# Side-chain substitutions in a minibinder against an Alicyclobacillaceae flagellar protein

The target is a flagellar protein from Alicyclobacillaceae, possibly just one domain of it.

Target sequence: MTSLSFANCRICGKLFYRTTRDICLDCRTDEEGKFLRVKKYLHTYPSATIDDVTLGTEVELRLIILWIEQRKLTLEQNPNIVLECERCGADTRTGRLCPECRSELRQQLVQQDERTMMGEQPSLASAKSEISAKYHLSRRRDRR

Starting binder: SPEEIQKRIMKEEIRALKEYLQSKGVDTSFREGVDDPDSDYDPYELESRMSVYEDLIEDVKNQ

Co-folded model of the target and the binder:
Amino acid sequence: MTSLSFANCRICGKLFYRTTRDICLDCRTDEEGKFLRVKKYLHTYPSATIDDVTLGTEVELRLIILWIEQRKLTLEQNPNIVLECERCGADTRTGRLCPECRSELRQQLVQQDERTMMGEQPSLASAKSEISAKYHLSRRRDRR
Amino acid sequence: SPEEIQKRIMKEEIRALKEYLQSKGVDTSFREGVDDPDSDYDPYELESRMSVYEDLIEDVKNQ
């Protein structure tokens, strides 16, 4: 649940009144413009490769990958959009990791929980709380 | 600068997520250097890299 408070924009750092996301209106508007350019390009050029899209729209590859990971871009109509898994190098269409690497890493996480003797591992919530206190900032935004 | 402060915060969050995963035995070697304070990654790159770790953790918590 997003609290209504002043926060710093995660993109530009500017202080703004947060309502839903940790991104200020100016940065959100810029992202929306880039997103629409990419969507229009994918619709206009179904055979485009990822390189074609980045060159044709002048939108950074990293932002396109982020939208694919967030499921904001669907690739059903764009068969030539293929990414490279950061772990194994295999072709993938889901983001920075292919499904096989995601599954393997998830299994490592599950397997180690069975071996934890006392559960005295540092908590993720405690670590994030320490970071927030150090910089006097709100928590990371909800990804939804 | 405010932008640089936000980048440092995101790098610290990535490091915390990475250290949490490492403490659970997950091999994170494919992501070396992302949390380097001297790196030149922009905020969207940092966000995308952070989401990889967050998705792994959420997948396990939802099982």
């Amino acid at each position: 649940m997003t609290s209504l408070s002043f926060a710093n924009c995660r993109i530009c750092g500017k202080l703004f009144y947060r309502t839903t996301r940790d991104i200020c209106l100016d940065c959100r508007t810029d992202e929306e413009g880039k997103f629409l350019r990419v969507k229009k390009y994918l619709h206009t050029y179904p055979s485009a490769t990822i390189d074609d899209v980045t060159l044709g729209t002048e939108v950074e590859l990293r932002l396109i990958i982020l939208w694919i990971e967030q499921r904001k871009l669907t690739l059903e109509q764009n068969p030539n959009i293929v990414l490279e898994c950061e772990r194994c190098g295999a072709d993938t269409r889901t983001g920075r990791l292919c499904p096989e690497c995601r599954s393997e890493l998830r299994q490592q996480l599950v397997q180690q929980d069975e071996r934890t003797m006392m559960g005295e591992q540092p908590s993720l919530a405690s670590a994030k709380s320490e970071i927030s206190a150090k910089y006097h900032l709100s928590r990371r935004r909800d990804r939804r | 600068s405010p932008e640089e402060i936000q980048k440092r915060i995101m790098k610290e969050e990535i490091r915390a997520l990475k250290e949490y995963l490492q403490s659970k035995g997950v091999d994170t070697s494919f992501r070396e250097g992302v949390d380097d304070p001297d790196s030149d990654y922009d905020p969207y790159e940092l966000e995308s890299r952070m989401s990889v770790y967050e998705d792994l953790i959420e997948d396990v918590k939802n099982q």

Every structure and binding outcome here comes from prediction, and nothing has been measured.

## Design 1: Q6M

With Q6M, predicted binding is improved over the starting binder. Gln6, in the binder's first helix, lies against the target's Cys9, Arg10 and Gly13. Methionine keeps Cys9 and Arg10 and trades Gly13 for Asn8, and its flexible, nonpolar chain may suit this surface better than an amide. Elsewhere, the binder's Arg49 gains a salt bridge to target Glu86, while its Ser51 loses a hydrogen bond to target Glu69. This design becomes the baseline.

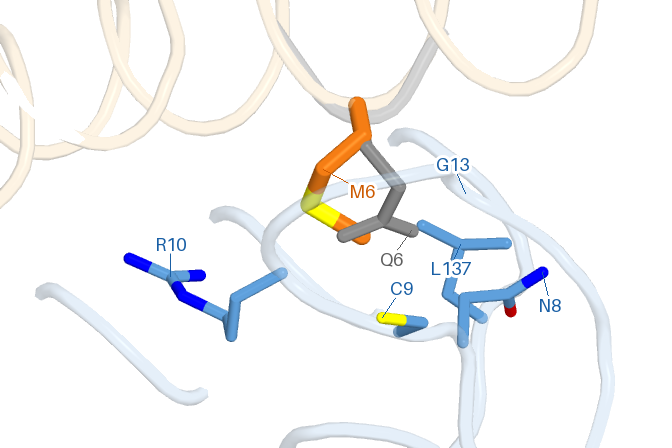
Q6M beside target Asn8, Cys9, Arg10 and Gly13, with the old side chain in gray, the new one in orange and target residues in blue. Throughout, dashed lines are the polar contacts of just the one model drawn; a bond that most other predictions lack is treated as absent in the text.

## Design 2: S23Q

S23Q leaves predicted binding essentially unchanged. Ser23, late in the first helix, only grazes the target's Gln112, and the longer glutamine finds no lasting partner. Neither polar side chain seems to contribute much, and the baseline keeps serine.

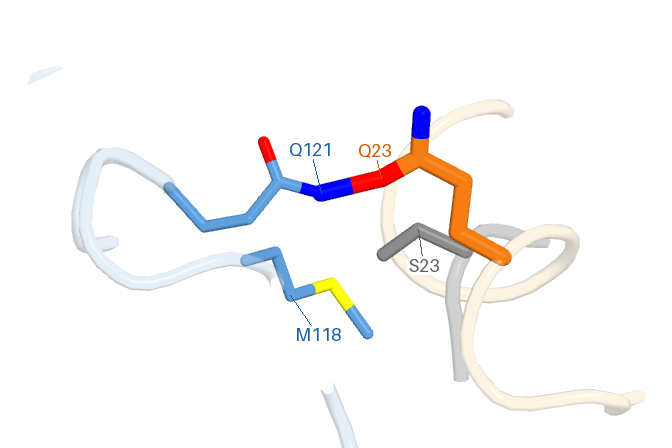
S23Q with target Met118 and Gln121.

## Design 3: M6Q/S51M

Computed binding goes down with M6Q/S51M. Restoring Gln6 swaps target Asn8 back for Gly13. In the second helix, Ser51 hardly reaches the target's Leu66 and Glu69, whereas Met51 rests against Glu69 and Gln70, polar partners for a greasy side chain. Undoing Q6M could account for the loss, so the effect of Met51 is unclear. Neither substitution is kept.

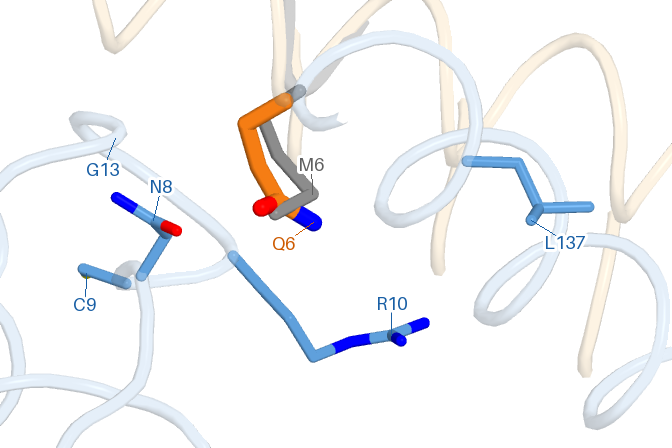
M6Q with target Asn8, Cys9, Arg10 and Gly13.

## Design 4: E13V/S48E

E13V/S48E brings a large predicted loss. In the baseline, first-helix Glu13 forms a salt bridge with the target's Arg10 and leans on Ile131, while second-helix Ser48 touches target Leu66 and hydrogen-bonds to Arg96. The variant has no reliable modelled placement, so its contacts cannot be read. Valine cannot make the salt bridge, and Glu48 might crowd the site or repel the target's nearby Glu69. Either could matter, and both are dropped.

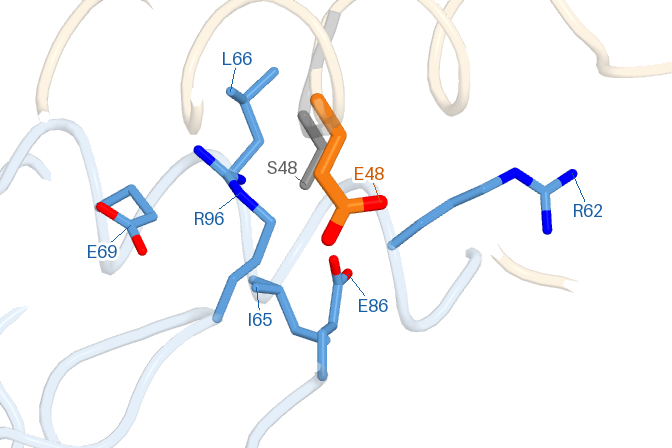
S48E with target Arg62, Leu66, Glu69 and Arg96.

## Design 5: E13F

On its own, E13F lowers predicted affinity. The ring keeps contact with the target's Ile131 and adds Lys128, but the salt bridge to Arg10 is gone. Extra nonpolar contact apparently does not repay the loss of that charge pair, so Glu13 stays.

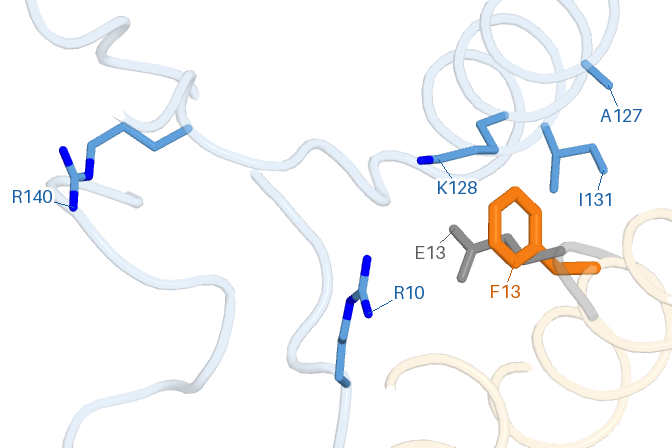
E13F with target Arg10, Lys128 and Ile131.

## Design 6: E54K

Predicted binding is about the same with E54K. Glu54, in the second helix, touches the target's Leu124 and pairs with Lys128. Lysine gives up both and sits near the target's Arg10, another positive charge. The contacts would suggest a penalty and do not explain its absence, though exposed salt bridges often contribute little. The baseline stands.

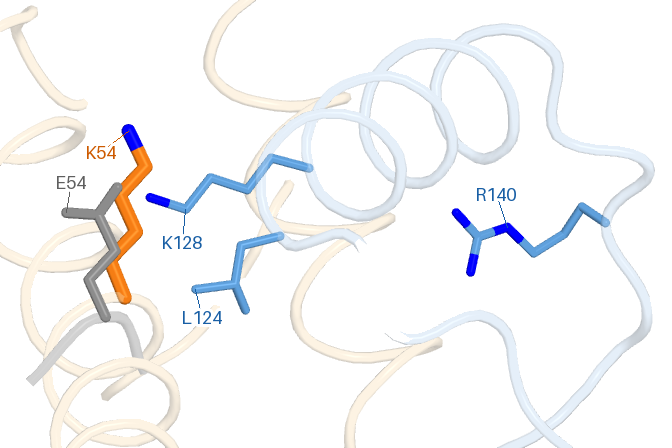
E54K with target Leu124, Lys128 and Arg140.

## Design 7: E12Q/I57L

The E12Q/I57L variant is predicted to bind more weakly. First-helix Glu12 lies against the target's Ile131 and Tyr135, while neutral Gln12 holds no stable contact. In the second helix, Leu57 retains the contact Ile57 has with target Leu124 and adds Ser123. The binder's Ile9 also leaves Tyr135 and its Glu13 leaves Ile131, although Ala16 and Leu17 pick up those partners. The first helix may be seated less well, but the substitutions cannot be judged separately. Neither is adopted.

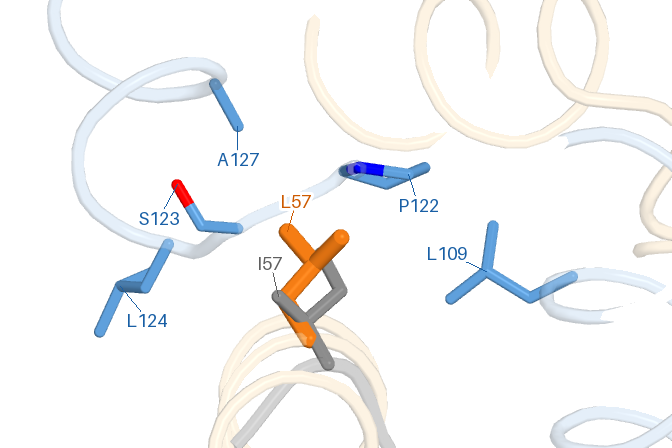
I57L with target Leu109, Ser123 and Leu124.

## Design 8: P43L

Computed binding falls sharply with P43L. Pro43 sits at the start of the binder's second helix, against the target's Ile11, and with leucine the complex can no longer be modelled with confidence. Leucine is also nonpolar, so the likely issue is shape: proline is compact, restricts the backbone and suits the first turn of a helix. Proline is retained.

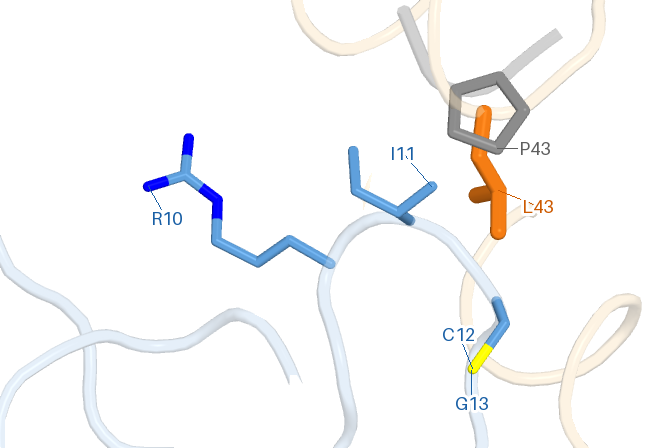
P43L with target Arg10, Ile11, Cys12 and Gly13.

## Design 9: M10F/E13F

For M10F/E13F, predicted affinity drops steeply. The binder's Met10 and Glu13, a helical turn apart, both meet the target's Arg10, one by packing and one by charge. The variant yields no dependable binding geometry. E13F alone costs less in Design 5, which suggests that Phe10 adds to the damage, perhaps because neighboring rigid rings crowd the arginine. The baseline remains as it is.

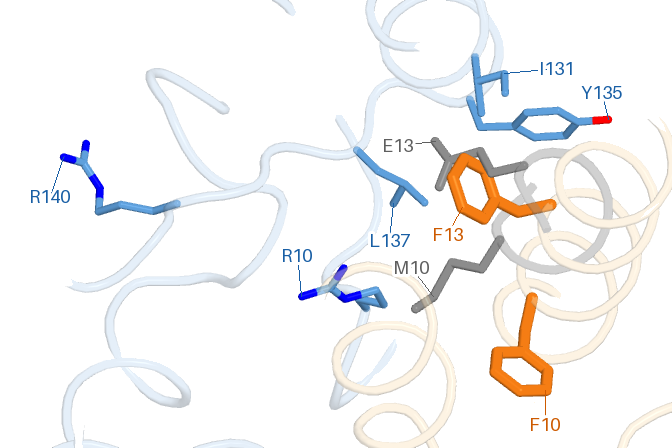
M10F/E13F with target Arg10, Ile131, Tyr135 and Leu137.

## Design 10: F30I/D59E

F30I/D59E gives a predicted gain. Phe30, in the loop between the binder's helices, contacts the target's Arg87, Leu97 and Leu105, whereas the smaller Ile30 touches only Glu86. Late in the second helix, Asp59 lies against target Arg106, which Glu59 merely brushes. The binder's Arg31 gains contact with target Cys88, and its Arg49 loses the salt bridge to Glu86.

These thinner contacts do not explain the improvement. The loop may settle more comfortably, or glutamate may help through its greater helix propensity. Both substitutions enter the baseline.

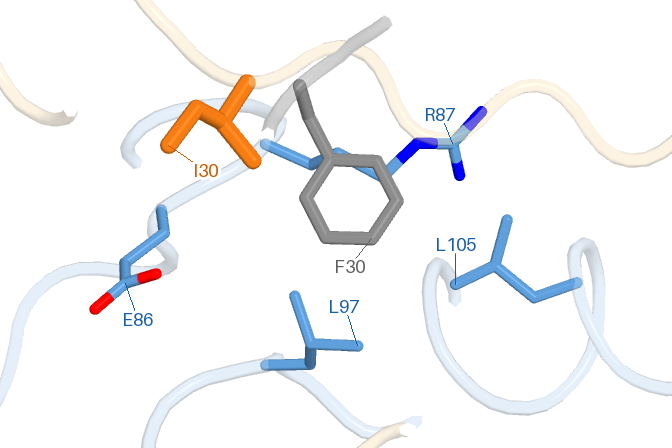
F30I with target Glu86, Arg87, Leu97 and Leu105.

## Design 11: M50K

M50K makes no clear difference to predicted binding. Second-helix Met50 is at the very edge of contact with the target's Arg10, and lysine brings a like charge close to it. A flexible lysine can turn its charge toward solvent, which may be why it is tolerated. It is not carried forward.

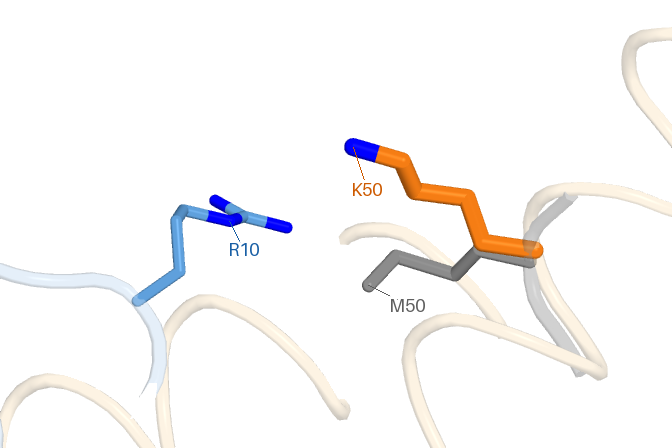
M50K with target Arg10.

## Design 12: R31L/E45D

Predicted binding is greatly improved by R31L/E45D. In the binder's loop, Arg31 forms a salt bridge with the target's Glu84, hydrogen-bonds to the backbone of Cys85 and Glu86, and lies along Arg87 to Gly89. Leu31 has no persistent target contact. In the second helix, Asp45 preserves the salt bridges Glu45 makes with target Arg62 and Arg96.

The new contacts appear elsewhere: binder Ile9 meets target Leu137, Glu12 hydrogen-bonds to Tyr135, and Asp27 meets Arg87. Releasing the loop might let the binder seat better, or the shorter acid might hold the arginines more snugly. Neither substitution is tested alone, and the pair becomes the baseline.

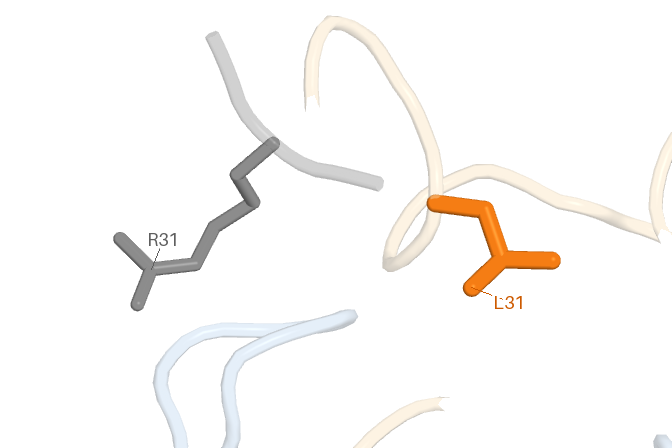
R31L with the old binder laid onto the new pose, where no target residue is near enough to be drawn.

## Design 13: K24Y/L56A

With K24Y/L56A, predicted binding is reduced. At the end of the first helix, Lys24 touches the target's Gln112, and tyrosine adds Leu109 and a backbone hydrogen bond to Gln112. Second-helix Leu56 spans target Arg102, Leu105 and Arg106, but alanine reaches only Leu105. The binder's Glu3 also loses its hold on target Cys12. Lost packing at position 56 is a plausible cause, though not an isolated one, and both substitutions are set aside.

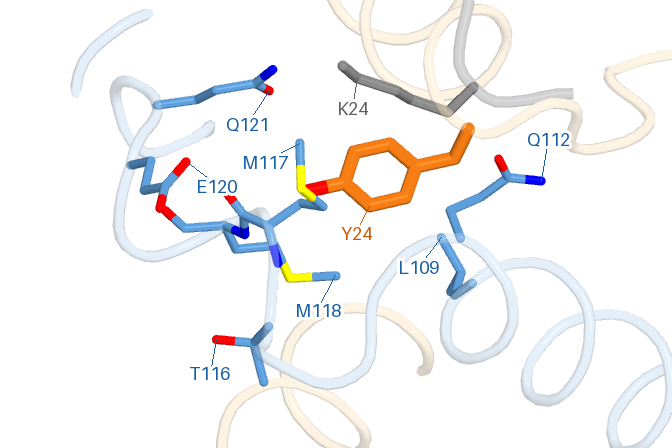
K24Y with target Leu109, Gln112 and Thr116.

## Design 14: L21R/V26A

L21R/V26A is predicted to bind far more weakly. First-helix Leu21 makes only glancing contact with the target's Leu109, while Val26, in the loop, sits on Gln108 and Leu109. No trustworthy pose emerges for the variant. Adding a charge and removing nonpolar bulk beside the same leucine could spoil this patch, or disturb the binder's own fold. Leu21 and Val26 stay.

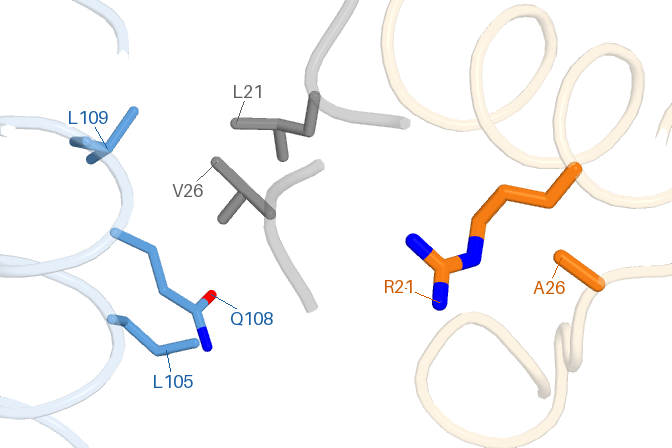
L21R/V26A laid onto the baseline pose, with target Leu105, Gln108 and Leu109.

## Design 15: K24V/V26T

Predicted affinity falls with K24V/V26T. Val24 still touches the target's Gln112, and Thr26 keeps valine's partners, Gln108 and Leu109, so the contacts offer little explanation. Threonine may put a hydroxyl where a methyl is preferred, and valine is a poorer helix former than lysine. The baseline keeps its residues.

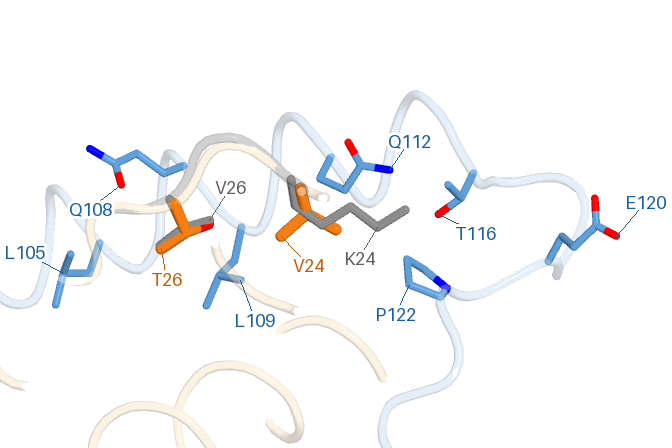
K24V/V26T with target Gln108, Leu109 and Gln112.

## Design 16: M50F/L56H

Computed binding goes down a long way with M50F/L56H, and the binder shifts on the target. Met50 only skims target Arg10, whereas Phe50 lies against Tyr135. His56 keeps leucine's contacts with target Leu105 and Arg106 but exchanges Arg102 for Leu109. The binder's Ile9 loses Tyr135, its Glu12 loses Ile131, and its Glu3 loses the backbone hydrogen bond to Cys12. Phe50 may displace the first helix, and polar histidine may suit the leucine patch poorly. Neither is kept.

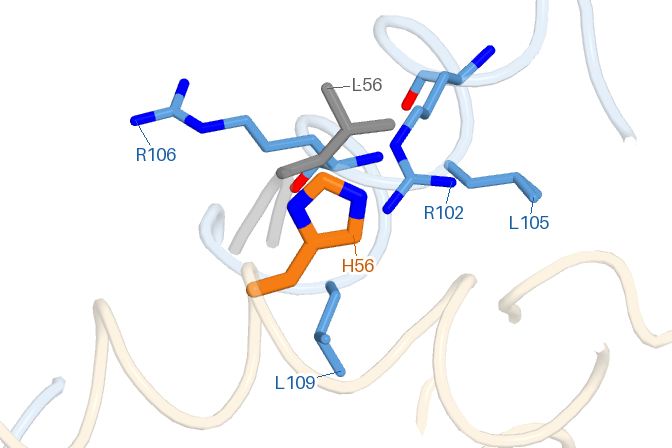
L56H with target Arg102, Leu105, Arg106 and Leu109.

## Design 17: E13I

E13I produces a predicted loss. Like phenylalanine before it, isoleucine contacts the target's Lys128 and Ile131 but cannot pair with Arg10. Similar results from an aromatic and an aliphatic residue point to the missing charge as the shared problem. Glu13 remains in the baseline.

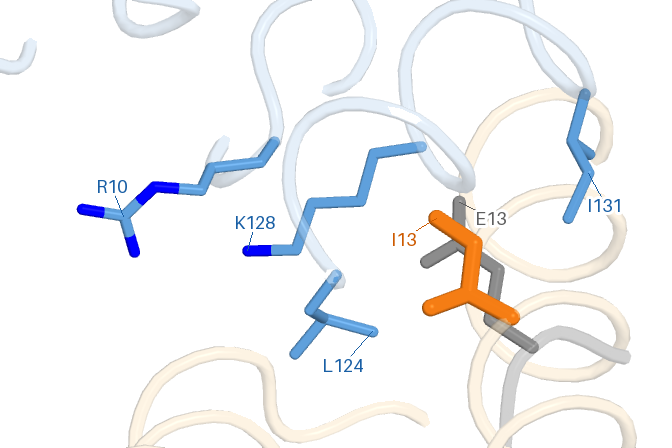
E13I with target Arg10, Lys128 and Ile131.

## Design 18: P2E/E13D

P2E/E13D reduces predicted binding, and the pose moves. At the start of the first helix, Glu2 keeps proline's contact with target Gly13 and adds Lys14. Asp13 retains the negative charge but leaves the target's Arg10 and Ile131 for Tyr135 and a salt bridge with Arg139. The binder's Glu3 comes away from Cys12, and its Ile9 from Tyr135. Side-chain length may therefore matter at position 13, although P2E could share responsibility. Both are dropped.

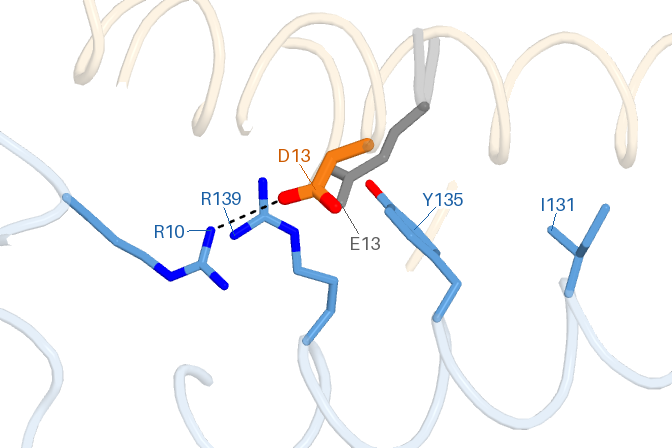
E13D with target Arg10, Ile131, Tyr135 and Arg139.

## What this target wants from a binder

The best overall is Design 12, which carries Q6M/F30I/R31L/E45D/D59E. It is predicted to bind far more tightly than the starting binder, with a confidently modelled interface.

Final binder: SPEEIMKRIMKEEIRALKEYLQSKGVDTSILEGVDDPDSDYDPYDLESRMSVYEDLIEEVKNQ

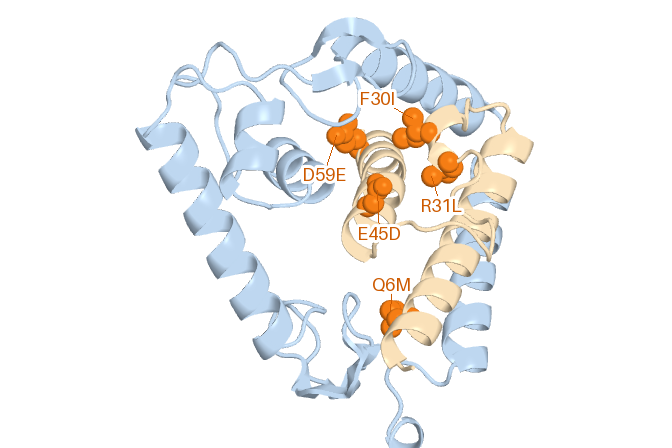
The whole final complex, with the target in pale blue, the binder in pale orange and side chains that differ from the start as orange spheres.

The predictions favor a binder that surrounds the target's Arg10 with methionines at positions 6 and 10 and glutamates at 13 and 47. Met6 and Glu13 have direct support from single substitutions, as does Pro43 against target Ile11. Nearby, the binder's Ile9 and Glu12 hold the target's Tyr135, and Glu3 bonds to the backbone of Cys12.

Along the target helix bearing Leu105 and Leu109, the models favor aliphatic side chains, notably Val26 and Leu56, though the evidence comes from paired substitutions. Acids meet the target's arginines: Asp45 pairs with Arg62 and Arg96, Asp27 with Arg87, and Glu59 with Arg102 and Arg106 in the final model. Ile30 and Leu31 belong to predicted gains despite making fewer contacts than the residues they replace, so a more extensively engaged loop need not be an advantage.

The predictions argue against nonpolar residues at position 13 and leucine at 43. More tentatively, they disfavor aromatic rings at 10 and 50, and smaller or more polar residues at 21, 26 and 56. Gln23, Lys50 and Lys54 are tolerated but bring no computed benefit.